# Helix 3 and Its Neighbours: A Minibinder on a Phage Head-Tail Adapter Protein

The target is the phage head-tail adapter protein from the Bacillus cereus group, possibly one domain of it.

Target sequence: MALEQHRKTFNDGFVSVMKQETIRNAAKKVIGHKPIEIAKLRFSETFIREMDIQFADSIGGQLDMKIEVLNAPVFNHKSVDKFIVQLRDENYSIIKTDKYKNSLYIYLQRVGEQLDESK

Starting binder, 68 residues: SEEEELAEAEKELAELESDPEFMSMARQGAEAERAGAAPTPKVREARLYLLFYRRAKRKVERLRRRLQ

Backbone model:
Amino acid sequence: MALEQHRKTFNDGFVSVMKQETIRNAAKKVIGHKPIEIAKLRFSETFIREMDIQFADSIGGQLDMKIEVLNAPVFNHKSVDKFIVQLRDENYSIIKTDKYKNSLYIYLQRVGEQLDESK
Amino acid sequence: SEEEELAEAEKELAELESDPEFMSMARQGAEAERAGAAPTPKVREARLYLLFYRRAKRKVERLRRRLQ
């Protein structure tokens, strides 16, 4: 009897990948700006290693969550660092991404934790 | 160059600040945050506008500091 490894399943729920879109008319004039959802992905929350925390600290960030998704074409965008990840009613910025095989690991910082200077 | 990065970031911020509907939503997000408002869909939307606005501002501030 052969043992088969199951592929990892991303069953911790969904995240929404958000970007700010500039809206232009036919003459290419800017007529507005708004956030849009560019992807909705299954994810798994993954273990945070000590080195992950140290990396985030070294660039002035705070690592609040690390997730894994199936790598998708949306992450080939050169503006991936500008995307916002919405997870369970919270917004996260992306500290970095790390591709491994068919998975993408996303290092998240909750918005407002480090830069809460609201007016 | 860093000067070109700053100029682009300032242009992006100015485009947001000159958009009255965007700024209205961002201000609603700020008010909801101060009030501790429940995360209804409308509040979540407004707070997302605020998030993008703050990020644009922080980028300009960061780049200005690096050029001092």

Every structure, contact and outcome below is computed, a model's view of the interface and not a laboratory result.

## Helix 3 against P35 and I84

The first round takes L48, on the binder's helix 3, where its nonpolar side chain rests on the target's M18, P35 and I84. The replacement is L48N. What follows for predicted binding is enhancement, so N48 is carried forward. The asparagine keeps P35, gives up M18 and I84, and gains a hydrogen bond to the target's Q86. Nearby, the binder's F52 now reaches M18, while L51 loses V111. A likely reason is that a polar side chain can pair with Q86, which leucine cannot do.

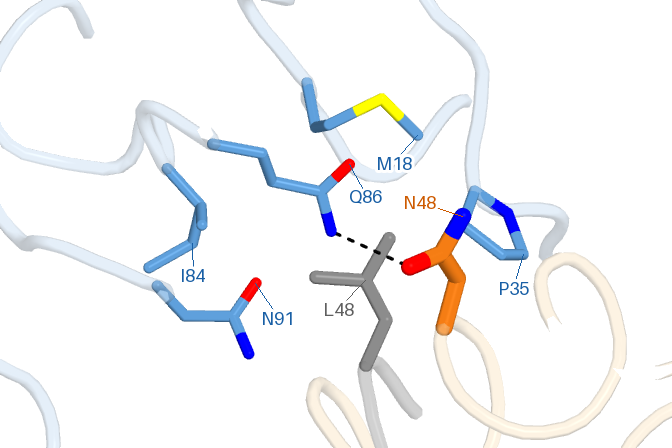
Close-up of L48N, with the old side chain gray, the new one orange and the target's M18, P35, I84, Q86 and N91 blue. Throughout, dashed lines are the polar contacts of just the one model drawn; the text counts only contacts that most of the models share.

One turn further along helix 3 sits F52, whose ring covers the target's M18, K19, Q20, P35 and I84. The next replacement is F52G, which removes the whole side chain. Next to the best design so far, the F52G variant is predicted to bind the target far worse, and F52 stays. No dependable arrangement of the complex emerges, so there are no new contacts to read. The probable cause is the loss of a large nonpolar surface that glycine cannot replace.

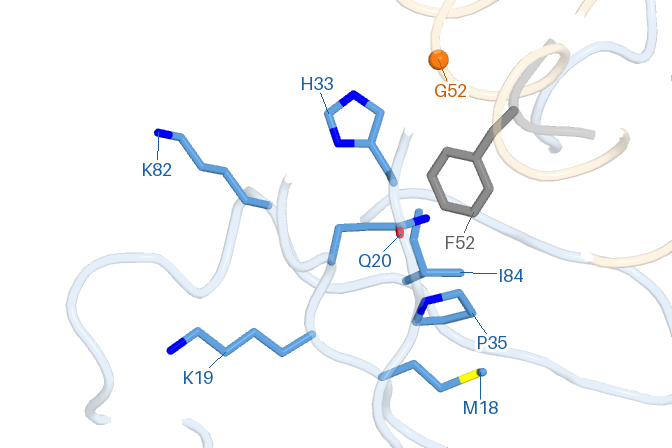
Close-up of F52G, with the target's M18, K19, Q20, H33, P35, K82 and I84 drawn.

## Helices 1 and 2 around H33

L16 lies on helix 1, and its side chain sits against the target's H33. It is through L16T that the binder is modified in this round, and its predicted affinity for the target falls sharply. L16 is kept. The prediction gives no reliable placement for T16. Threonine is shorter than leucine, so it may not reach H33 as well.

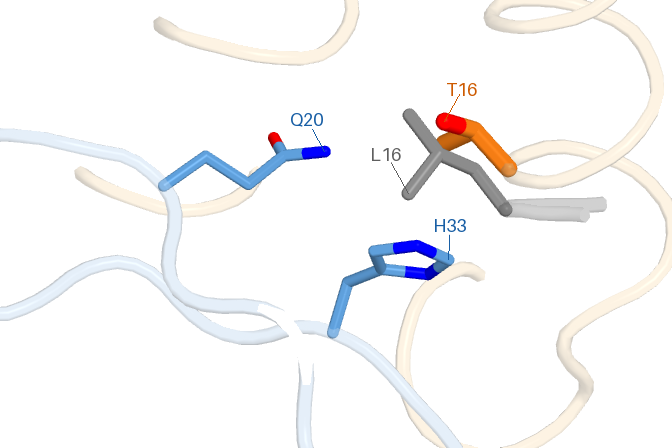
Close-up of L16T, with the target's Q20 and H33 drawn.

Now three replacements arrive together: F22Y/F52K/A56I. F22, on helix 2, also touches H33; F52 covers the patch from M18 to I84; A56, on helix 3, has no steady contact with the target. The predicted binding outlook for F22Y/F52K/A56I is strongly negative, and none of the three is kept. The modelled complex is too uncertain to show what the new side chains do. Lysine puts a positive charge where a nonpolar ring had been, which may contribute, but the round cannot separate the three changes.

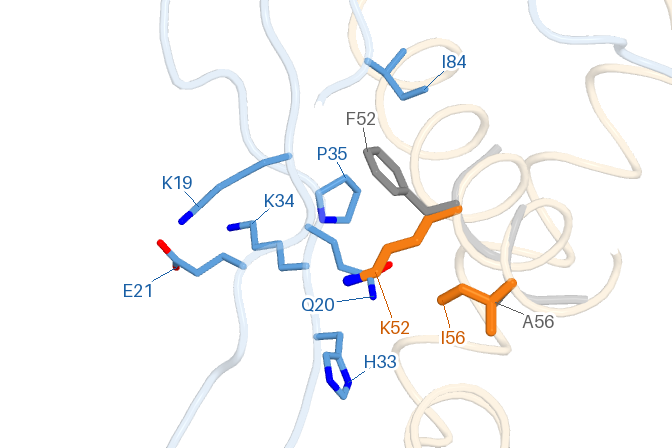
Close-up of F52K and A56I, the variant laid onto the earlier design's pose, with the target's K19, Q20, E21, H33, K34, P35 and I84 drawn.

Position 16 returns with a different side chain. L16 still has only H33 as its partner, and the replacement is L16Q. Predicted binding after L16Q is better than that of the best design so far, and Q16 is carried forward beside N48. Glutamine keeps the contact with H33 and adds a hydrogen bond to the target's Q20. The binder's E15 also gains a hydrogen bond to H33 and a contact with V30. Glutamine is long as well as polar, which plausibly lets it hold H33 and pair with Q20 at once.

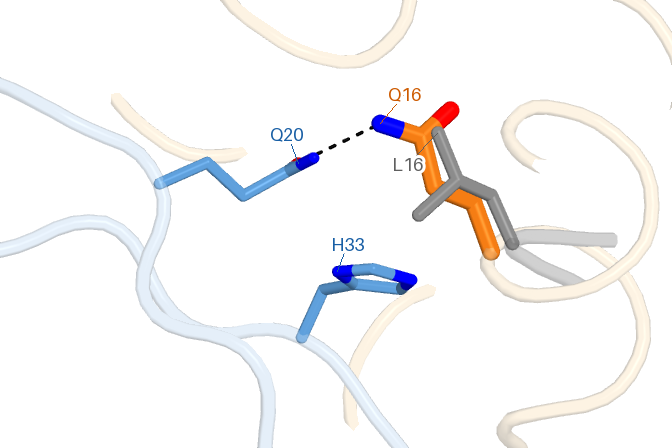
Close-up of L16Q, with the target's Q20 and H33 drawn.

## L51 and F52 at the centre of helix 3

The next round combines Q16L/L51S/R65Y. Q16L restores the starting residue, giving up the hydrogen bond to Q20. L51 packs against the target's I84 and N91, and R65, near the end of helix 3, has no steady contact. Predicted affinity after Q16L/L51S/R65Y stands far below that of the best design so far, which remains unchanged. The new interface cannot be read with confidence. Serine is small and polar, a poor substitute for leucine beside I84, though the other two changes may share the blame.

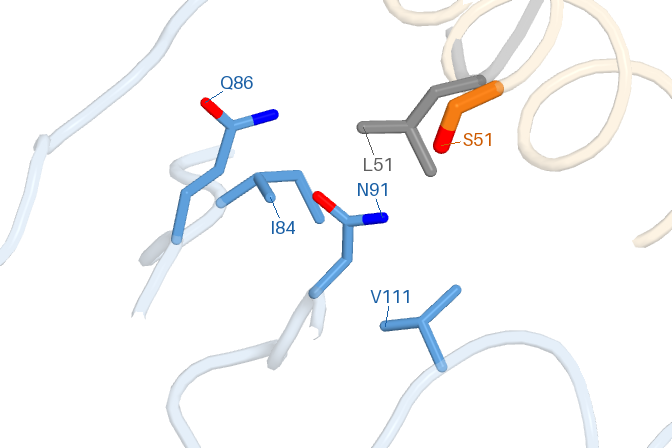
Close-up of L51S, the variant laid onto the earlier design's pose, with the target's I84, Q86, N91 and V111 drawn.

The binder is then changed by E12N/D19Q/F52M. E12, on helix 1, has only a marginal contact with H33. D19, in the loop after that helix, touches G32 and makes a hydrogen bond to the backbone of H33. F52 holds its usual patch. What follows for predicted binding is severe impairment, and all three old residues stay. No trustworthy pose is available for the variant. Neutral side chains replace two acids here, which may weaken the pairing near H33, but no single change can be held responsible.

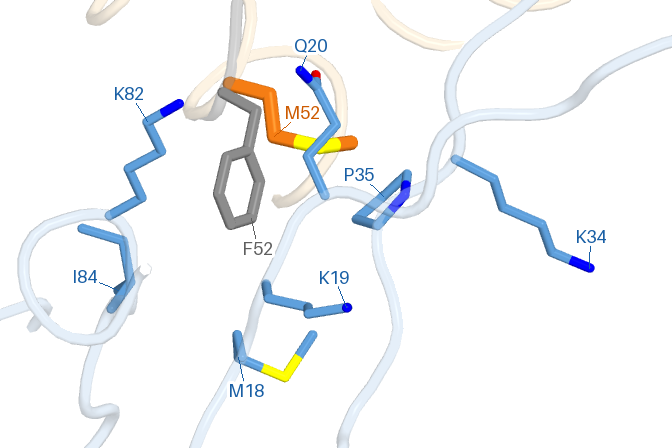
Close-up of F52M, the variant laid onto the earlier design's pose, with the target's M18, K19, Q20, K34, P35, K82 and I84 drawn.

F52M comes back in new company: N48A/L51I/F52M. At this point N48 touches P35 and hydrogen-bonds to Q86, L51 meets I84 and N91, and F52 spans M18 to I84. Next to the best design so far, the N48A/L51I/F52M variant is predicted to bind the target far worse, and it is set aside. Again the complex is poorly defined. Alanine cannot make the side-chain hydrogen bond to Q86, one possible contribution among three.

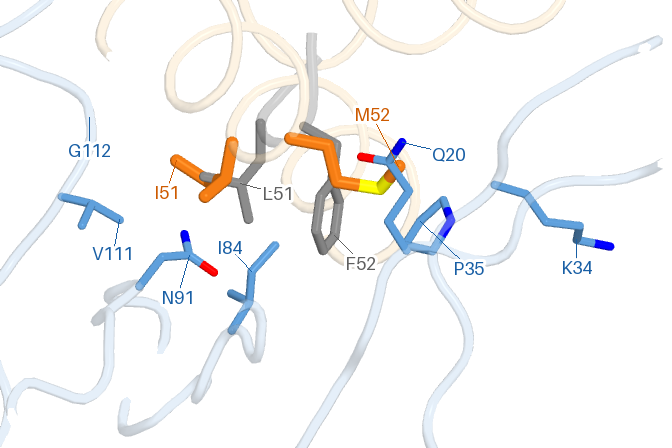
Close-up of F52M and L51I, with the target's Q20, K34, P35, I84, N91, V111 and G112 drawn.

A single replacement follows at the same position, F52E, again set against M18, K19, Q20, P35 and I84. It is through F52E alone that the binder is modified, and its predicted affinity for the target drops heavily. F52 is retained. The prediction does not settle on a believable interface. Glutamate is charged and lacks the ring, so it is probably a poor match for nonpolar neighbours such as P35 and I84.

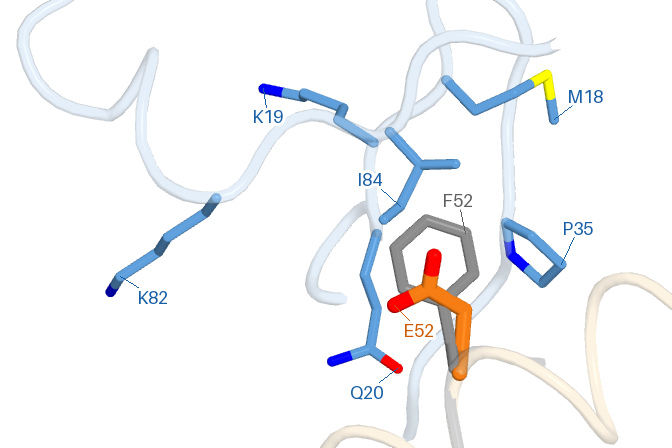
Close-up of F52E, the variant laid onto the earlier design's pose, with the target's M18, K19, Q20, P35, K82 and I84 drawn.

## Helix 3 beside D81, K82 and V111

E45 is on helix 3 but has no steady contact with the target. The replacement E45K reverses its charge. The predicted binding outlook for E45K is neutral, and the best design so far keeps E45. K45 finds no steady partner either. The binder's R55 does lose its hydrogen bond to the backbone of D81, without a visible penalty. Distance from the target probably explains the small effect.

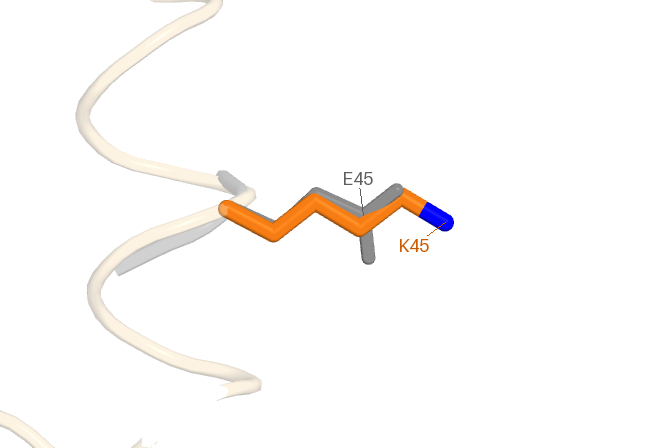
Close-up of E45K, with no target residue close enough to be drawn.

The next set is E12K/F22L/R58F. E12 barely meets H33, F22 rests on H33, and R58, on helix 3, only grazes V111 and G112. Predicted binding after E12K/F22L/R58F is far worse than that of the best design so far, and none of the changes is adopted. No reliable contacts can be listed for the new residues. The set mixes a charge reversal, a lost aromatic ring and a lost positive charge, so the cause stays open.

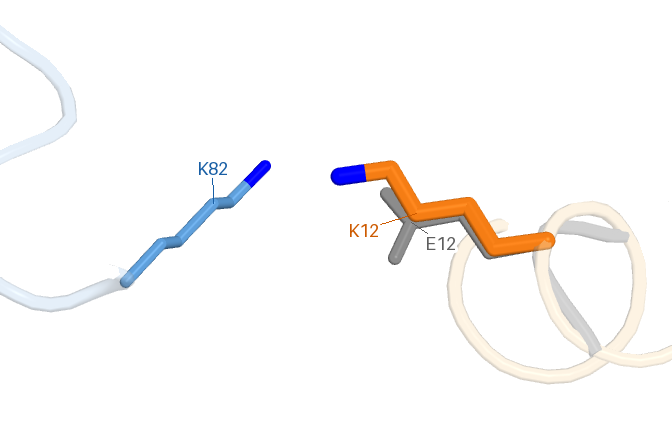
Close-up of E12K, the variant laid onto the earlier design's pose, with the target's K82 drawn.

K59 sits further along helix 3 and has no steady target contact in the current pose. The replacement K59R preserves the positive charge. Predicted affinity after K59R stands below that of the best design so far, so K59 remains. R59 has no steady contact either, and the contacts do not explain the loss.

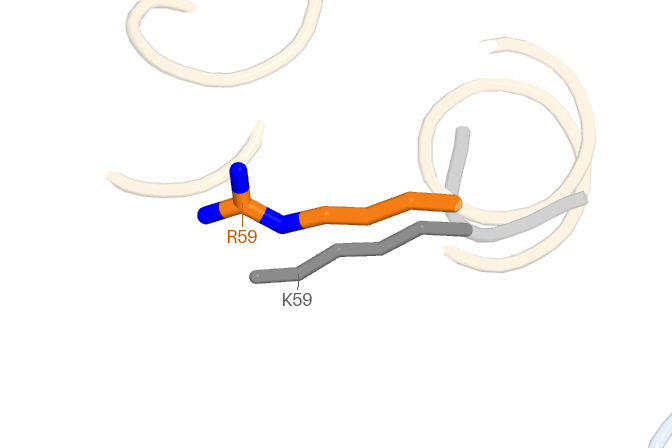
Close-up of K59R, with no target residue close enough to be drawn.

R58 is now replaced alone, by R58L. The arginine has only faint contact with V111 and G112. What follows for predicted binding is severe impairment, and R58 is kept. Yet L58 packs against the target's Q109 and V111, and as the pose shifts, the binder's K59 forms a salt bridge with D81. Contacts from E15 to V30 and H33 disappear, as does the hydrogen bond from Q16 to Q20. The contact list alone does not account for so large a drop.

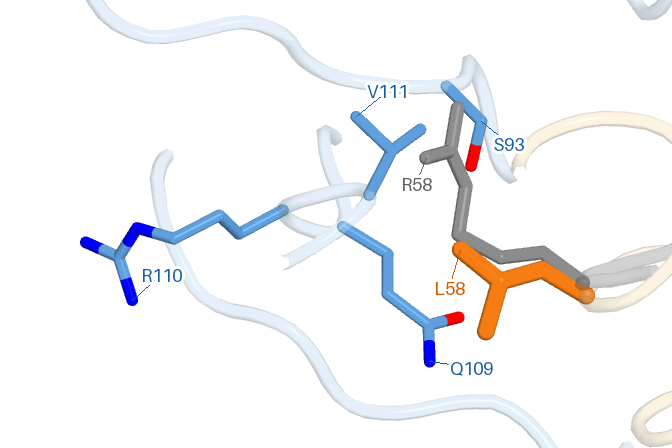
Close-up of R58L, the old binder laid onto the new pose, with the target's S93, Q109, R110 and V111 drawn.

Three more helix 3 positions change together in R44K/L51I/R55T. R44 forms a salt bridge with the target's D89. L51 packs on I84 and N91. R55 hydrogen-bonds to the backbones of D81 and K82 and also touches the side chains of K82 and I84. Next to the best design so far, the R44K/L51I/R55T variant is predicted to bind the target worse, and the earlier residues stay. I51 keeps both of its partners, K44 has no steady contact, and T55 retains only I84. Threonine is much shorter than arginine, which may explain its smaller reach, but the loss belongs to the set.

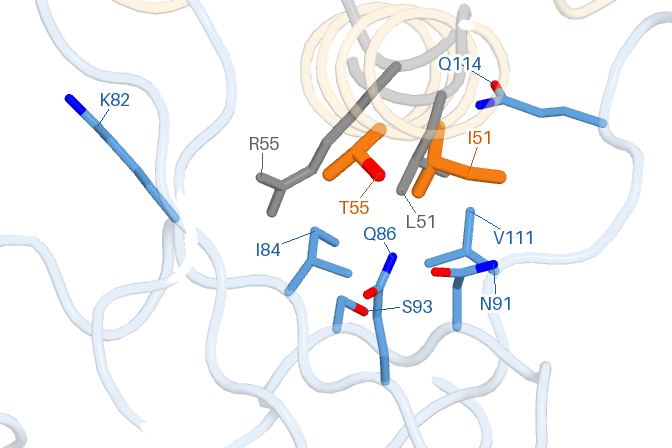
Close-up of R55T and L51I, with the target's K82, I84, Q86, N91, S93, V111 and Q114 drawn.

The same stretch is revisited with R55M/R58L/K59R. Before the change, R55 pairs with the backbones of D81 and K82, R58 grazes V111 and G112, and K59 is without a steady partner. It is through R55M/R58L/K59R that the binder is modified, and its predicted affinity for the target rises by a large margin. All three are carried forward.

The pose shifts. M55 now packs on I84, S93 and V111, L58 packs on V111, and R59 forms a salt bridge with D81 while lying near the like-charged K82. The binder's Y49 also packs on H33 and hydrogen-bonds to its backbone. Two nonpolar side chains now face a partly nonpolar patch, a plausible source of the gain. R58L and K59R each lost ground alone, and R55M has not been isolated, so the credit goes to the combination.

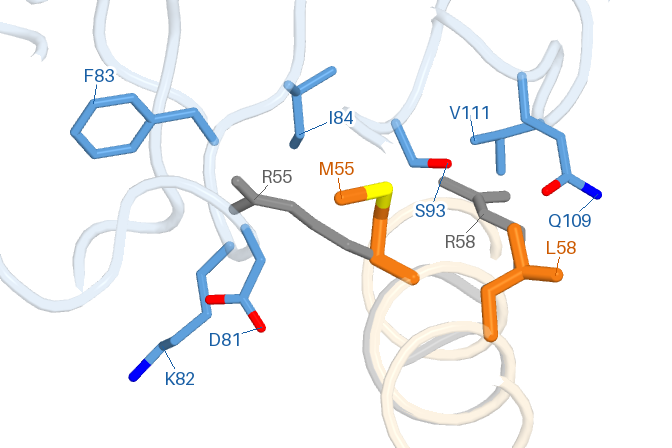
Close-up of R55M and R58L, the old binder laid onto the new pose, with the target's D81, K82, F83, I84, S93, Q109 and V111 drawn.

## Helix 3 from L115 to G60

Starting from the shifted pose, the next round tries R54Q/M55A/R65K. R54 touches V111, M55 covers I84, S93 and V111, and R65 rests on G60. The predicted binding outlook for R54Q/M55A/R65K is negative, and the best design so far stands. Q54 moves to G112, and A55 keeps only I84. K65 stays on G60 and gains a hydrogen bond to the backbone of D57. Alanine's smaller nonpolar surface is a likely weakness, though R54Q cannot be excluded.

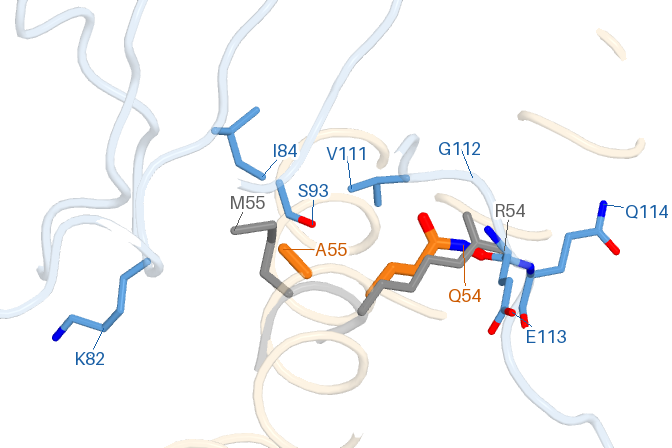
Close-up of M55A and R54Q, with the target's K82, I84, S93, V111, G112, E113 and Q114 drawn.

V43S/R47W/R62F reaches both ends of the helix. V43 packs on the target's L115. R47 does too, and it hydrogen-bonds to the backbone of E113. R62 touches G60 and I95 and hydrogen-bonds to S93 and Q109. Predicted binding after V43S/R47W/R62F is worse than that of the best design so far, so these residues are restored. S43 and W47 have no steady contacts. F62 gathers I59, G60, G61 and I95 but loses both hydrogen bonds, since phenylalanine has no polar group in its side chain. That loss may matter, but the three effects are not separated.

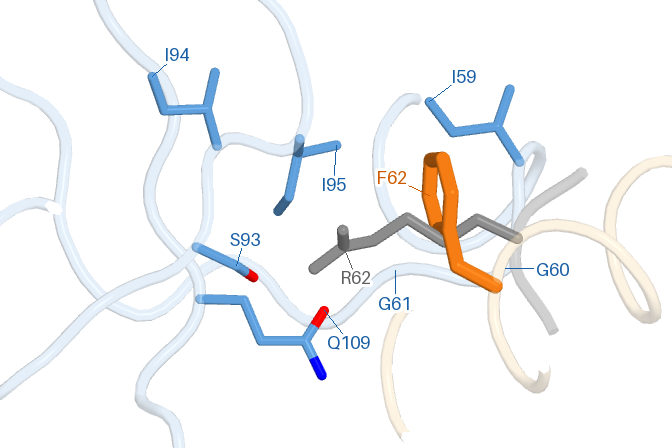
Close-up of R62F, with the target's I59, G60, G61, S93, I94, I95 and Q109 drawn.

The next set is E31N/N48A/F52M. E31, on helix 2, has no steady target contact. N48 now touches only P35, and F52 covers Q20, H33, K34, P35 and I84. Predicted affinity after E31N/N48A/F52M stands level with that of the best design so far, which is left as it is. N31 remains without a partner, A48 keeps P35, and M52 keeps every contact of the phenylalanine except I84. Methionine is also large and nonpolar, which probably helps it stand in for the ring in this pose.

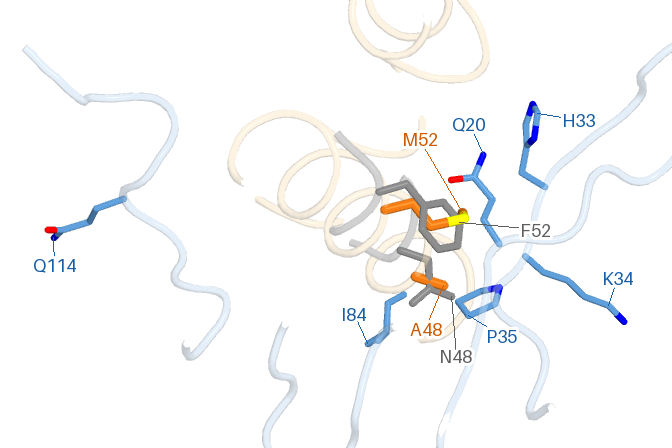
Close-up of F52M and N48A, with the target's Q20, H33, K34, P35, I84 and Q114 drawn.

The binder is next changed by E12S/L51F/R59H. In the present pose E12 forms a salt bridge with the target's K82, L51 packs on I84, N91 and V111, and R59 pairs with D81. What follows for predicted binding is severe impairment, and all three original residues stay. S12 and H59 have no steady contacts, F51 loses V111, and the pose shifts. Serine has no charge with which to hold K82, a likely part of the problem, but L51F and R59H may contribute as well.

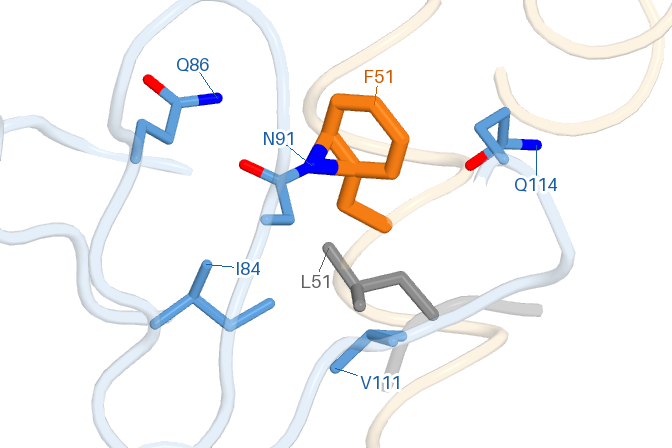
Close-up of L51F, with the target's I84, Q86, N91, V111 and Q114 drawn.

## The finished interface

The best design overall is the one reached with R55M/R58L/K59R. It carries L16Q, L48N, R55M, R58L and K59R relative to the start, and is predicted to bind far better than the starting binder.

Final binder: SEEEELAEAEKELAEQESDPEFMSMARQGAEAERAGAAPTPKVREARNYLLFYRMAKLRVERLRRRLQ

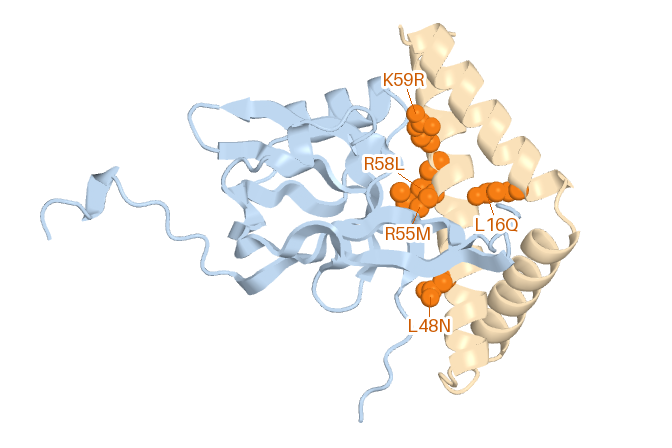
The whole final complex, with the target pale blue, the binder pale orange and the side chains that differ from the start shown as orange spheres.

## What this target wants from a binder

The predictions favor a helix 3 with a broad nonpolar face. Position 52 carries much of it, against P35, I84 and H33. Glycine and glutamate each fail there alone, while methionine holds level only in one combination, in the later pose. Leucine at 51 suits I84, N91 and V111; serine, isoleucine and phenylalanine appear only in losing sets, so the case against each is suggestive. Methionine at 55 and leucine at 58 extend this face toward V111, but L58 is predicted to hurt without its partners.

Around that face, the predictions favor matched charge and polarity. An acid at 12 can pair with K82 and an arginine at 59 with D81, though R59 helps only as part of a set. Arginines at 47 and 62 supply hydrogen bonds near E113, S93 and Q109, and V43 adds contact with L115. These three were replaced only together, so their separate worth is unknown.

Near H33, F22 and Y49 provide aromatic contact. Glutamine at 16 is favored over leucine, and threonine fails, although Q16 has no listed contact in the final pose. At 48, asparagine improves on leucine, and alanine is tolerated in one later set.

What to avoid is a charged or missing side chain at 52, and judging a replacement by its new contacts alone: R58L gains contacts and is still predicted to bind far worse. Positions away from the target, such as 45, look more forgiving, but K59R shows that a residue without contacts is not always free to change.